Engineer: The binder covers a mostly helical surface on an aryl-sulfate sulfotransferase from Hyphomicrobiales, a hydrophobic patch bordered by polar and charged side chains.

The target sequence is: MKPEKRSITIAGHATSVSLEPVFWDVLKEMAAESGQTVPNLIRQLDAEARAASLSSTLRVAALRWVQNR

The starting minibinder, 77 residues long, is: SRELREFLRSPEVNRFIRDAMRGNVKPEDFARAFLKRFRSNRRGAREAREVIRAYRRGEITAVTAVLLLLRILRALA

In silico complex, binder last:
């Protein structure tokens, strides 16, 4: 399954995020659990990030969420 | 189960996640650690082997394989 690209605006800048489909599915579950949209969850995780790339930040968040549910 | 939660929080699983993010993971090793602990669950074992087959066929990335194996482990809880 190839990464899928989606566009999101962060701090007034259009940003492209590429993730494998199953990671998008997990982000959707994460957002639903906390009562927010996927774009808002991504903005939150980006603001908390210390990692180099947004896609990497989101993959780590998804892996940790599944690990700790 | 307690065993599942302990394994999921273990240094071993944390290492697989870290290695996956660095592009230095062998999903087969994660699957082996999985089966060592949960071999009696035949559905889980079959699903883990199918993930590894998909990875070896190039159908999914190594990081996707790790995520799918984690989801299988969690579903066993």
């Amino acid at each position: 399954m190839k990464p899928e690209k989606r566009s999101i605006t962060i701090a007034g800048h259009a940003t492209s995020v590429s993730l494998e489909p199953v990671f998008w599915d997990v982000l959707k579950e994460m957002a639903a659990e906390s009562g927010q949209t996927v774009p808002n969850l991504i903005r939150q995780l980006d603001a908390e990030a210390r990692a180099a790339s947004l896609s990497s930040t989101l993959r780590v968040a998804a892996l940790r969420w599944v690990q700790n549910r | 189960s307690r065993e599942l939660r302990e394994f999921l929080r273990s240094p071993e699983v944390n290492r697989f996640i870290r290695d996956a993010m660095r592009g230095n993971v062998k999903p087969e090793d994660f699957a082996r650690a999985f089966l060592k602990r949960f071999r009696s669950n035949r559905r889980g074992a079959r699903e883990a082997r199918e993930v590894i087959r998909a990875y070896r066929r190039g159908e999914i990335t190594a990081v996707t394989a790790v995520l799918l194996l984690l989801r299988i482990l969690r579903a066993l809880a």

How do they meet?

Analyst: Every structure and outcome here is a prediction, with no measured affinity behind it. The binder's helix 5 lies across target Val22, Phe23, Val26, Leu63 and Val66, while its helix 2 follows the target helix from Ser56 to Gln67.

Engineer: What happens with L67R and L70F, both in helix 5?

Analyst: Binder Leu67 touches target Val22, Phe23, Val26, Leu63 and Val66, and binder Leu70 also meets that Leu63. The variant ranks far lower than the start, with no reliable pose. Burying a charge is a likely cost, though the bulkier phenylalanine may contribute.

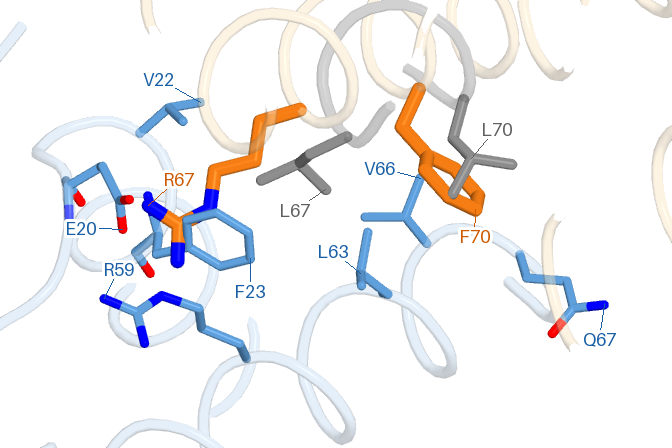
L67R and L70F overlaid on the earlier pose, with old side chains gray, new ones orange and target residues, including Phe23 and Leu63, blue. Here and below, any dashes link polar atoms that lie close in one sampled model; the discussion ignores those that don't recur across predictions.

Engineer: What about I17F with V63H?

Analyst: Binder Ile17, in helix 2, rests against target Leu63, Arg64 and Gln67; binder Val63, in helix 5, meets target Phe23 and Arg59. The pair is predicted to diminish binding sharply. The complex becomes uncertain, perhaps because rings fit poorly where branched side chains sat.

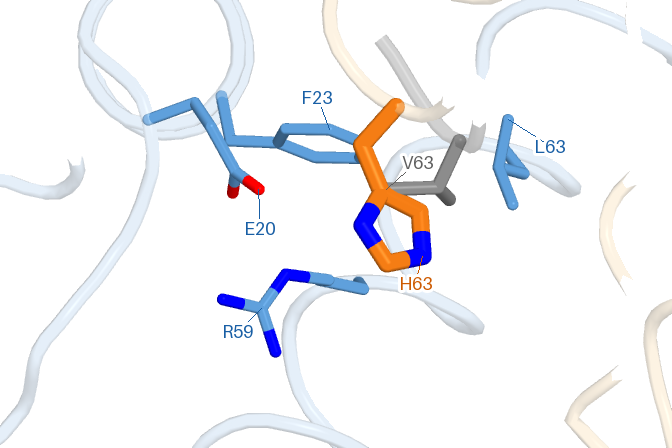
V63H overlaid on the earlier pose, near target Phe23 and Arg59.

Engineer: And two lysines, L67K and R74K?

Analyst: Binder Leu67 covers the hydrophobic patch, and Arg74, further along helix 5, touches target Val66 and Arg69. The predicted effect is strongly negative, and no dependable pose emerges. R74K preserves its charge, so I suspect the lysine facing the patch.

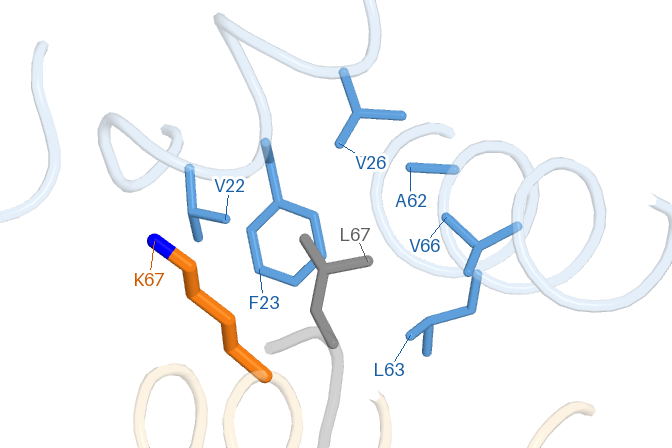
L67K with target Val22, Phe23, Val26 and Leu63.

Engineer: How does L8F with R71L fare?

Analyst: The backbone of binder Leu8, in helix 1, hydrogen-bonds to target Gln67. Binder Arg71, in helix 5, touches target Val22 and Val66 and forms a salt bridge with Glu29. This variant ranks far lower.

Phe8 keeps the bond and leans on target Val66 and Gln67, while Leu71 retains only Val66. Binder Arg74 takes over the salt bridge, and binder Thr64 loses target Val22. These shifts don't clearly explain so large a drop.

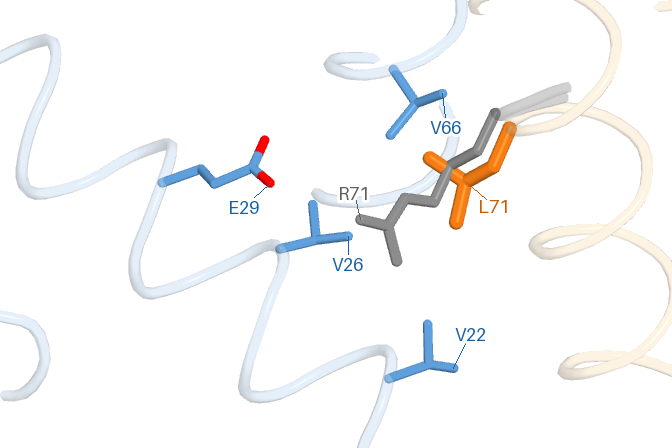
R71L with target Val22, Glu29 and Val66.

Engineer: What does L70R do alone?

Analyst: Binder Leu70 sits against target Leu63, and the mutation is predicted to diminish binding greatly. The binder has no convincing placement. This site probably needs a nonpolar side chain of leucine's shape.

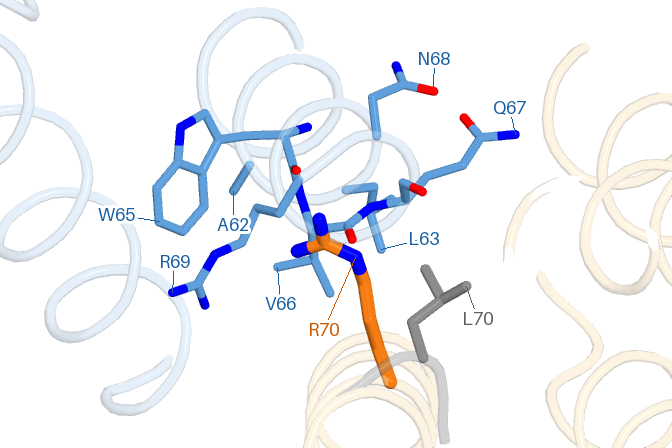
L70R overlaid on the earlier pose, near target Leu63 and Val66.

Engineer: What about T61D with R71K?

Analyst: Binder Thr61, in a loop, touches and hydrogen-bonds to target Glu20; binder Arg71 meets target Val22, Val66 and Glu29. The variant ranks higher and becomes the running best, so both mutations carry forward.

The contacts don't explain why. Asp61 puts a negative charge near target Glu20, Lys71 keeps only target Val66, and binder Val63 loses target Arg59. Aspartate might stabilize the start of helix 5, but that is conjecture.

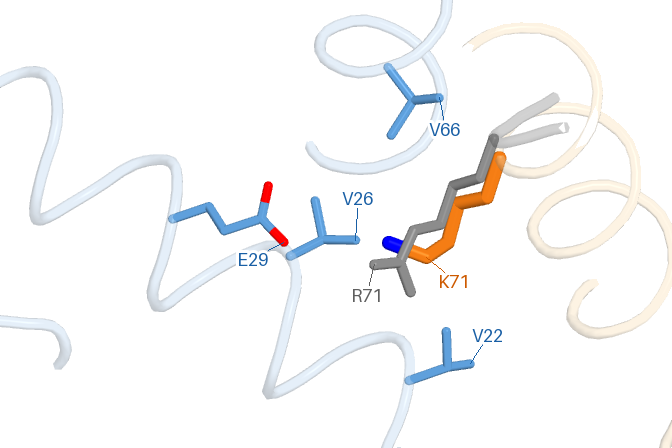
R71K with target Val22, Glu29 and Val66.

Engineer: On that background, what comes of I17N and L67F?

Analyst: Binder Ile17 now touches target Leu63 and Gln67, while binder Leu67 still spans the patch. The predicted effect is strongly negative, leaving the pose unresolved. Asparagine may give up hydrophobic packing, phenylalanine may crowd the patch, or both.

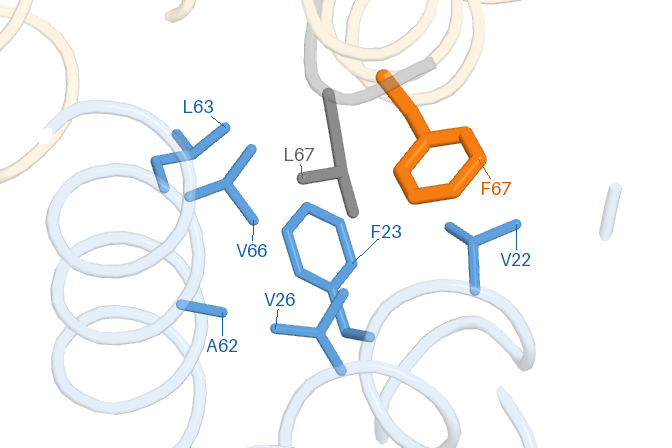
L67F with target Val22, Phe23, Val26 and Leu63.

Engineer: And I17P with E59M?

Analyst: Binder Ile17 has those same contacts, and binder Glu59, in a loop, shares a backbone-to-backbone hydrogen bond with target Met1. The variant ranks far below the running best, without a trustworthy pose. Methionine could keep a backbone bond, so proline disrupting helix 2 seems the likelier cause.

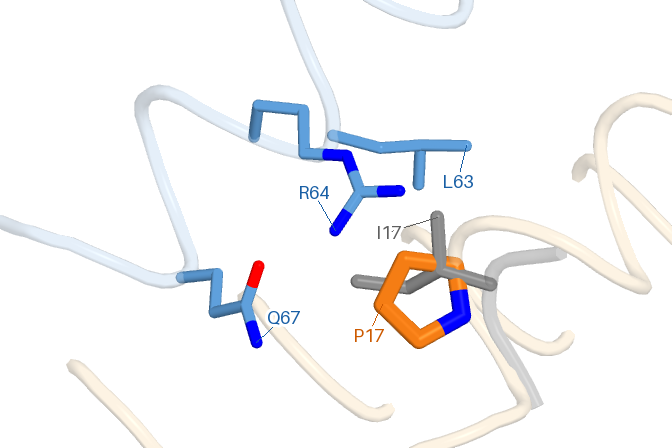
I17P overlaid on the earlier pose, near target Leu63, Arg64 and Gln67.

Engineer: What does L8Y do?

Analyst: Binder Leu8 holds target Gln67 through a backbone hydrogen bond. Tyrosine is predicted to diminish binding substantially. It rests on Gln67 without that bond, and binder Met21 loses target Ser56. Binder Asp61 gains a salt bridge to target Arg59, and binder Thr64 a hydrogen bond to target Glu20. The ring may shift the whole binder at a cost these gains cannot repay.

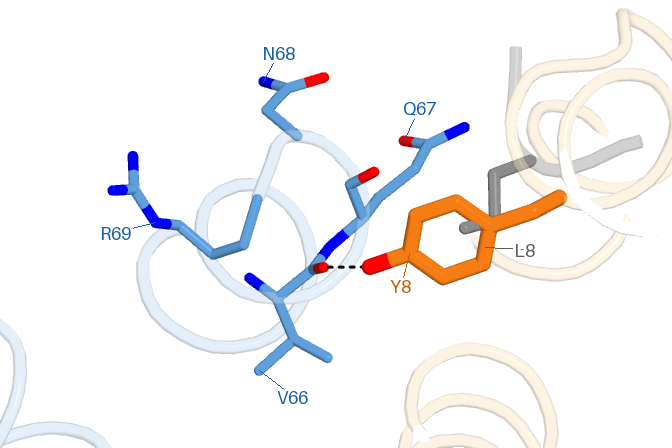
L8Y with target Val66, Gln67 and Asn68.

Engineer: How about L67V and K71F?

Analyst: Binder Leu67 fills the middle of the patch, and binder Lys71 touches target Val66. The pair ranks far lower, with no settled arrangement. Valine may be too short and is less suited to helices, while phenylalanine removes a positive charge near target Glu29.

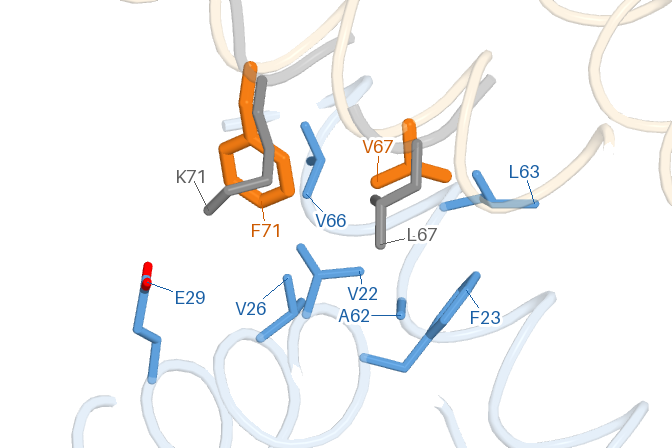
L67V and K71F overlaid on the earlier pose, near target Val26, Glu29 and Val66.

Engineer: And V13I, in helix 2?

Analyst: Binder Val13 only grazes target Gln67. The predicted effect is negative, though milder than the earlier losses. Isoleucine makes the same glancing contact, so the interface offers no clear explanation.

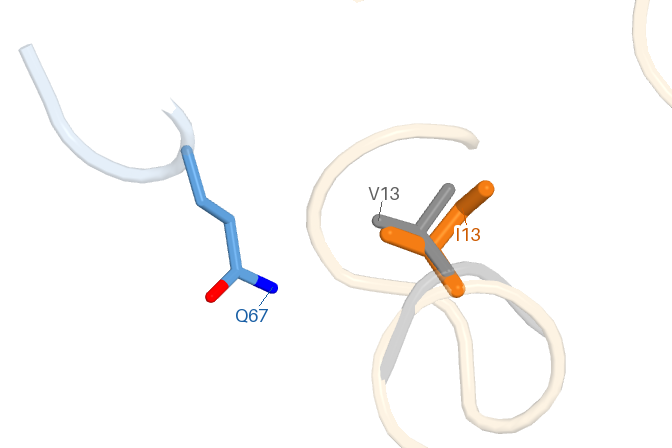
V13I with target Gln67.

Engineer: What happens with K71F and R74L?

Analyst: Binder Lys71 contacts target Val66, and binder Arg74 contacts target Arg69. Together the mutations are predicted to diminish binding severely, and the pose is uncertain. Losing two positive charges near target Glu29 may be responsible.

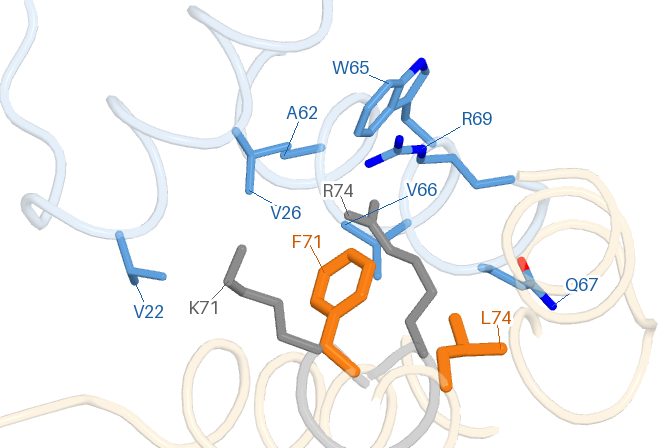
K71F and R74L overlaid on the earlier pose, near target Val66 and Arg69.

Engineer: What about L70N with R74H?

Analyst: Binder Leu70 and Arg74 lie against target Leu63 and Arg69, respectively. The variant ranks far lower and cannot be placed reliably. A small polar asparagine probably covers the target leucine poorly, though histidine may add to the loss.

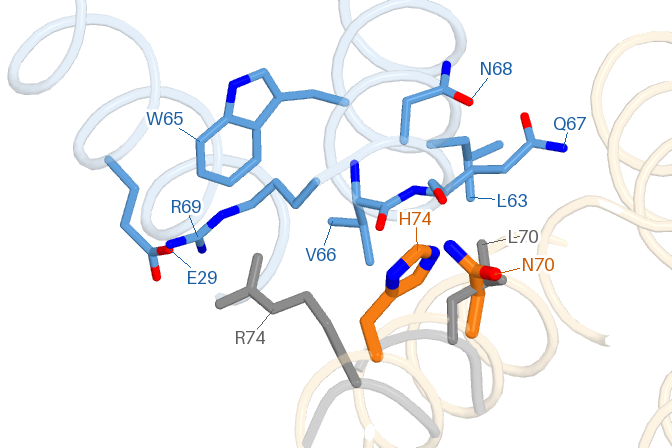
L70N and R74H overlaid on the earlier pose, near target Leu63 and Arg69.

Engineer: And V63P with R74A?

Analyst: Binder Val63 meets target Phe23, and binder Arg74 meets target Arg69. The predicted effect is strongly negative, with no clear docking arrangement. Proline could distort the beginning of helix 5, while alanine lacks arginine's reach and charge.

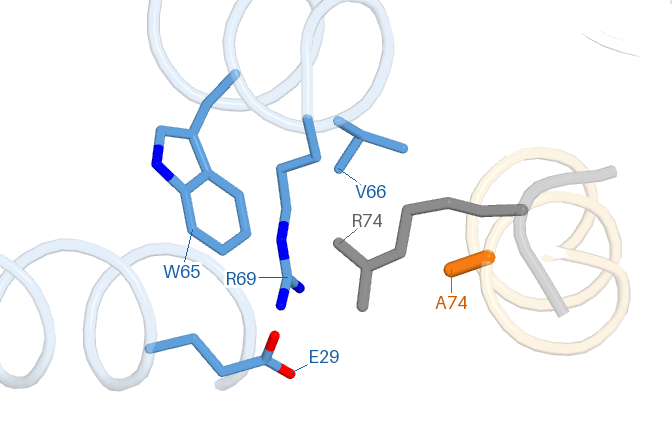
R74A overlaid on the earlier pose, near target Glu29, Val66 and Arg69.

Engineer: How do N14S and T64I fare?

Analyst: Binder Asn14, in helix 2, hydrogen-bonds to target Gln67. Binder Thr64, in helix 5, only brushes target Glu20, Val22 and Phe23. The pair is predicted to boost binding, and both mutations join the running best.

Ser14 keeps the hydrogen bond, and Ile64 settles against target Met1, Glu20, Val22 and Phe23, although binder Leu67 loses target Val66. Fuller coverage of the patch's edge is a plausible reason, but neither mutation appears alone.

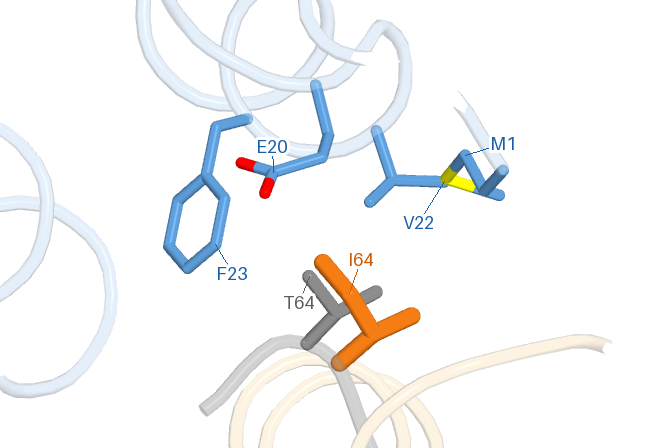
T64I with target Met1, Glu20, Val22 and Phe23.

Engineer: From there, what about L70V and R74P?

Analyst: Binder Leu70 touches target Leu63. Binder Arg74 now forms a salt bridge with target Glu29 and contacts target Val66 and the like-charged Arg69. This variant ranks far lower and lacks a credible pose. Proline cannot make that bridge and probably disturbs the helix, while valine may fall short of its partner.

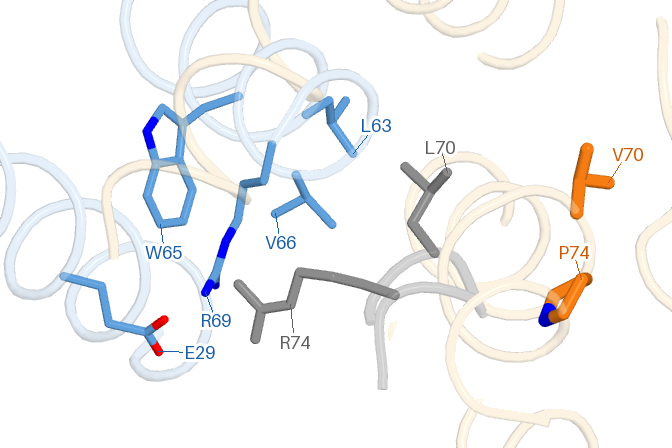
L70V and R74P overlaid on the earlier pose, near target Glu29, Leu63 and Arg69.

Engineer: What does L70Y do?

Analyst: It again replaces the binder leucine resting on target Leu63, and is predicted to diminish binding greatly. No reliable complex emerges. Taken with L70R, this suggests little room for anything larger or more polar.

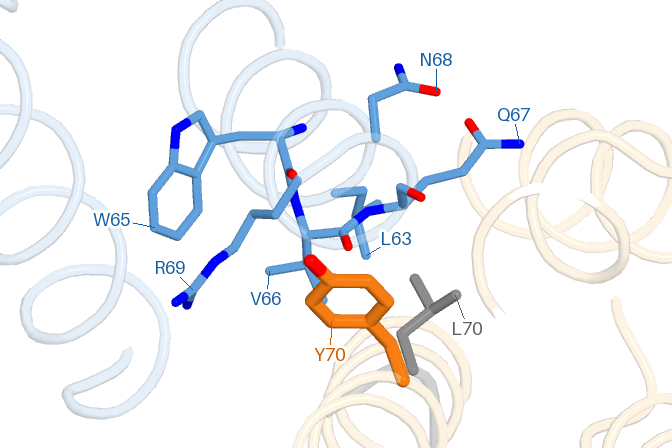
L70Y overlaid on the earlier pose, near target Leu63, Val66 and Gln67.

Engineer: And L8R?

Analyst: Binder Leu8 now rests on target Gln67 as well as bonding to it through the backbone. The predicted effect is positive, so the mutation is kept.

Arg8 preserves both contacts and adds hydrogen bonds to the backbone of target Val66 and Gln67. Carbonyls exposed at a helix's end suit arginine's flexible, positive side chain, which may explain the contrast with the aromatics. That apparently outweighs binder Arg18 coming close to target Arg64.

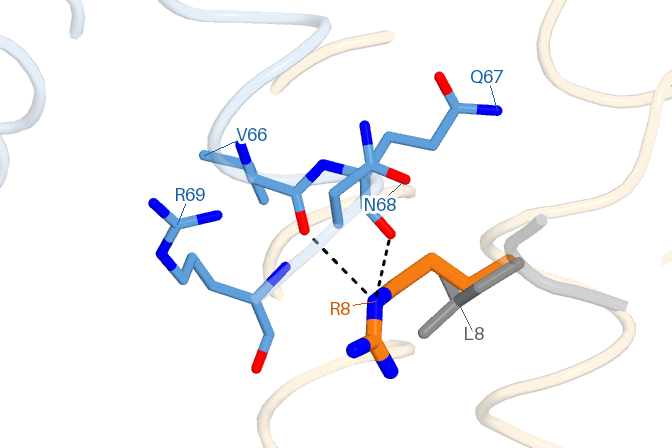
L8R with target Val66, Gln67 and Asn68.

Engineer: What about V13A with L67F?

Analyst: Binder Val13 now sits against target Gln67, and binder Leu67 against target Val22, Phe23, Val26 and Leu63. The variant ranks far below the running best, with its pose in doubt. As in the other L67F pair, crowding is plausible, though alanine may also give up useful packing.

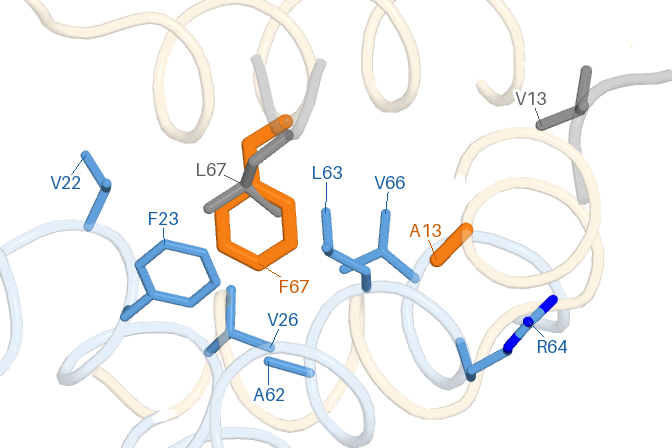
V13A and L67F overlaid on the earlier pose, near target Phe23, Val26 and Leu63.

Engineer: Which design comes out best overall?

Analyst: The one carrying L8R, N14S, T61D, T64I and R71K. It ranks far higher than the start and has a confidently predicted interface.

Its sequence is: SRELREFRRSPEVSRFIRDAMRGNVKPEDFARAFLKRFRSNRRGAREAREVIRAYRRGEIDAVIAVLLLLKILRALA

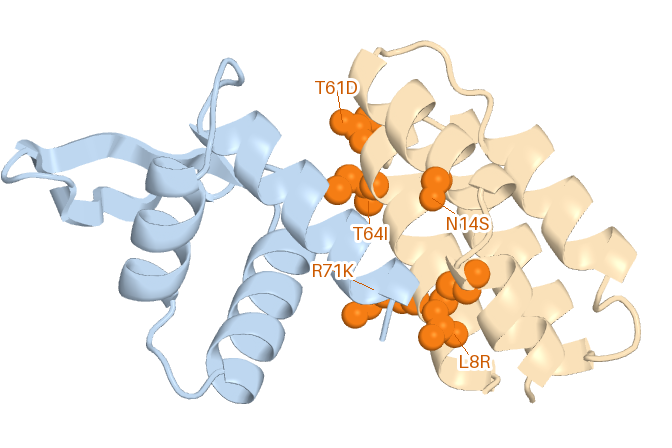
The final complex, with the target pale blue, the binder pale orange and side chains that differ from the start as orange spheres.

Engineer: So what does this target want from a binder?

Analyst: The predictions favor aliphatic side chains over the hydrophobic patch. Binder Val63, Ile64 and Leu67 cover the area around target Phe23, while binder Ile17, Met21, Leu67 and Leu70 surround target Leu63. The case for keeping Leu70 is the most direct, since Ile17, Val63 and Leu67 change only in paired mutations.

Around the rim, they favor hydrogen bonding and positive charge. Binder Arg8 reaches the backbone at the end of the target's last helix, and binder Ser14 bonds to target Arg64 and Gln67. In the final model, binder Lys71 and Arg74 both form salt bridges with target Glu29.

They disfavor aromatics at binder position 8, and variants that put charged, polar, aromatic or shorter side chains at binder positions 67 and 70. Variants with a helical proline or without Arg74 also rank far lower, though a second mutation always shares the suspicion.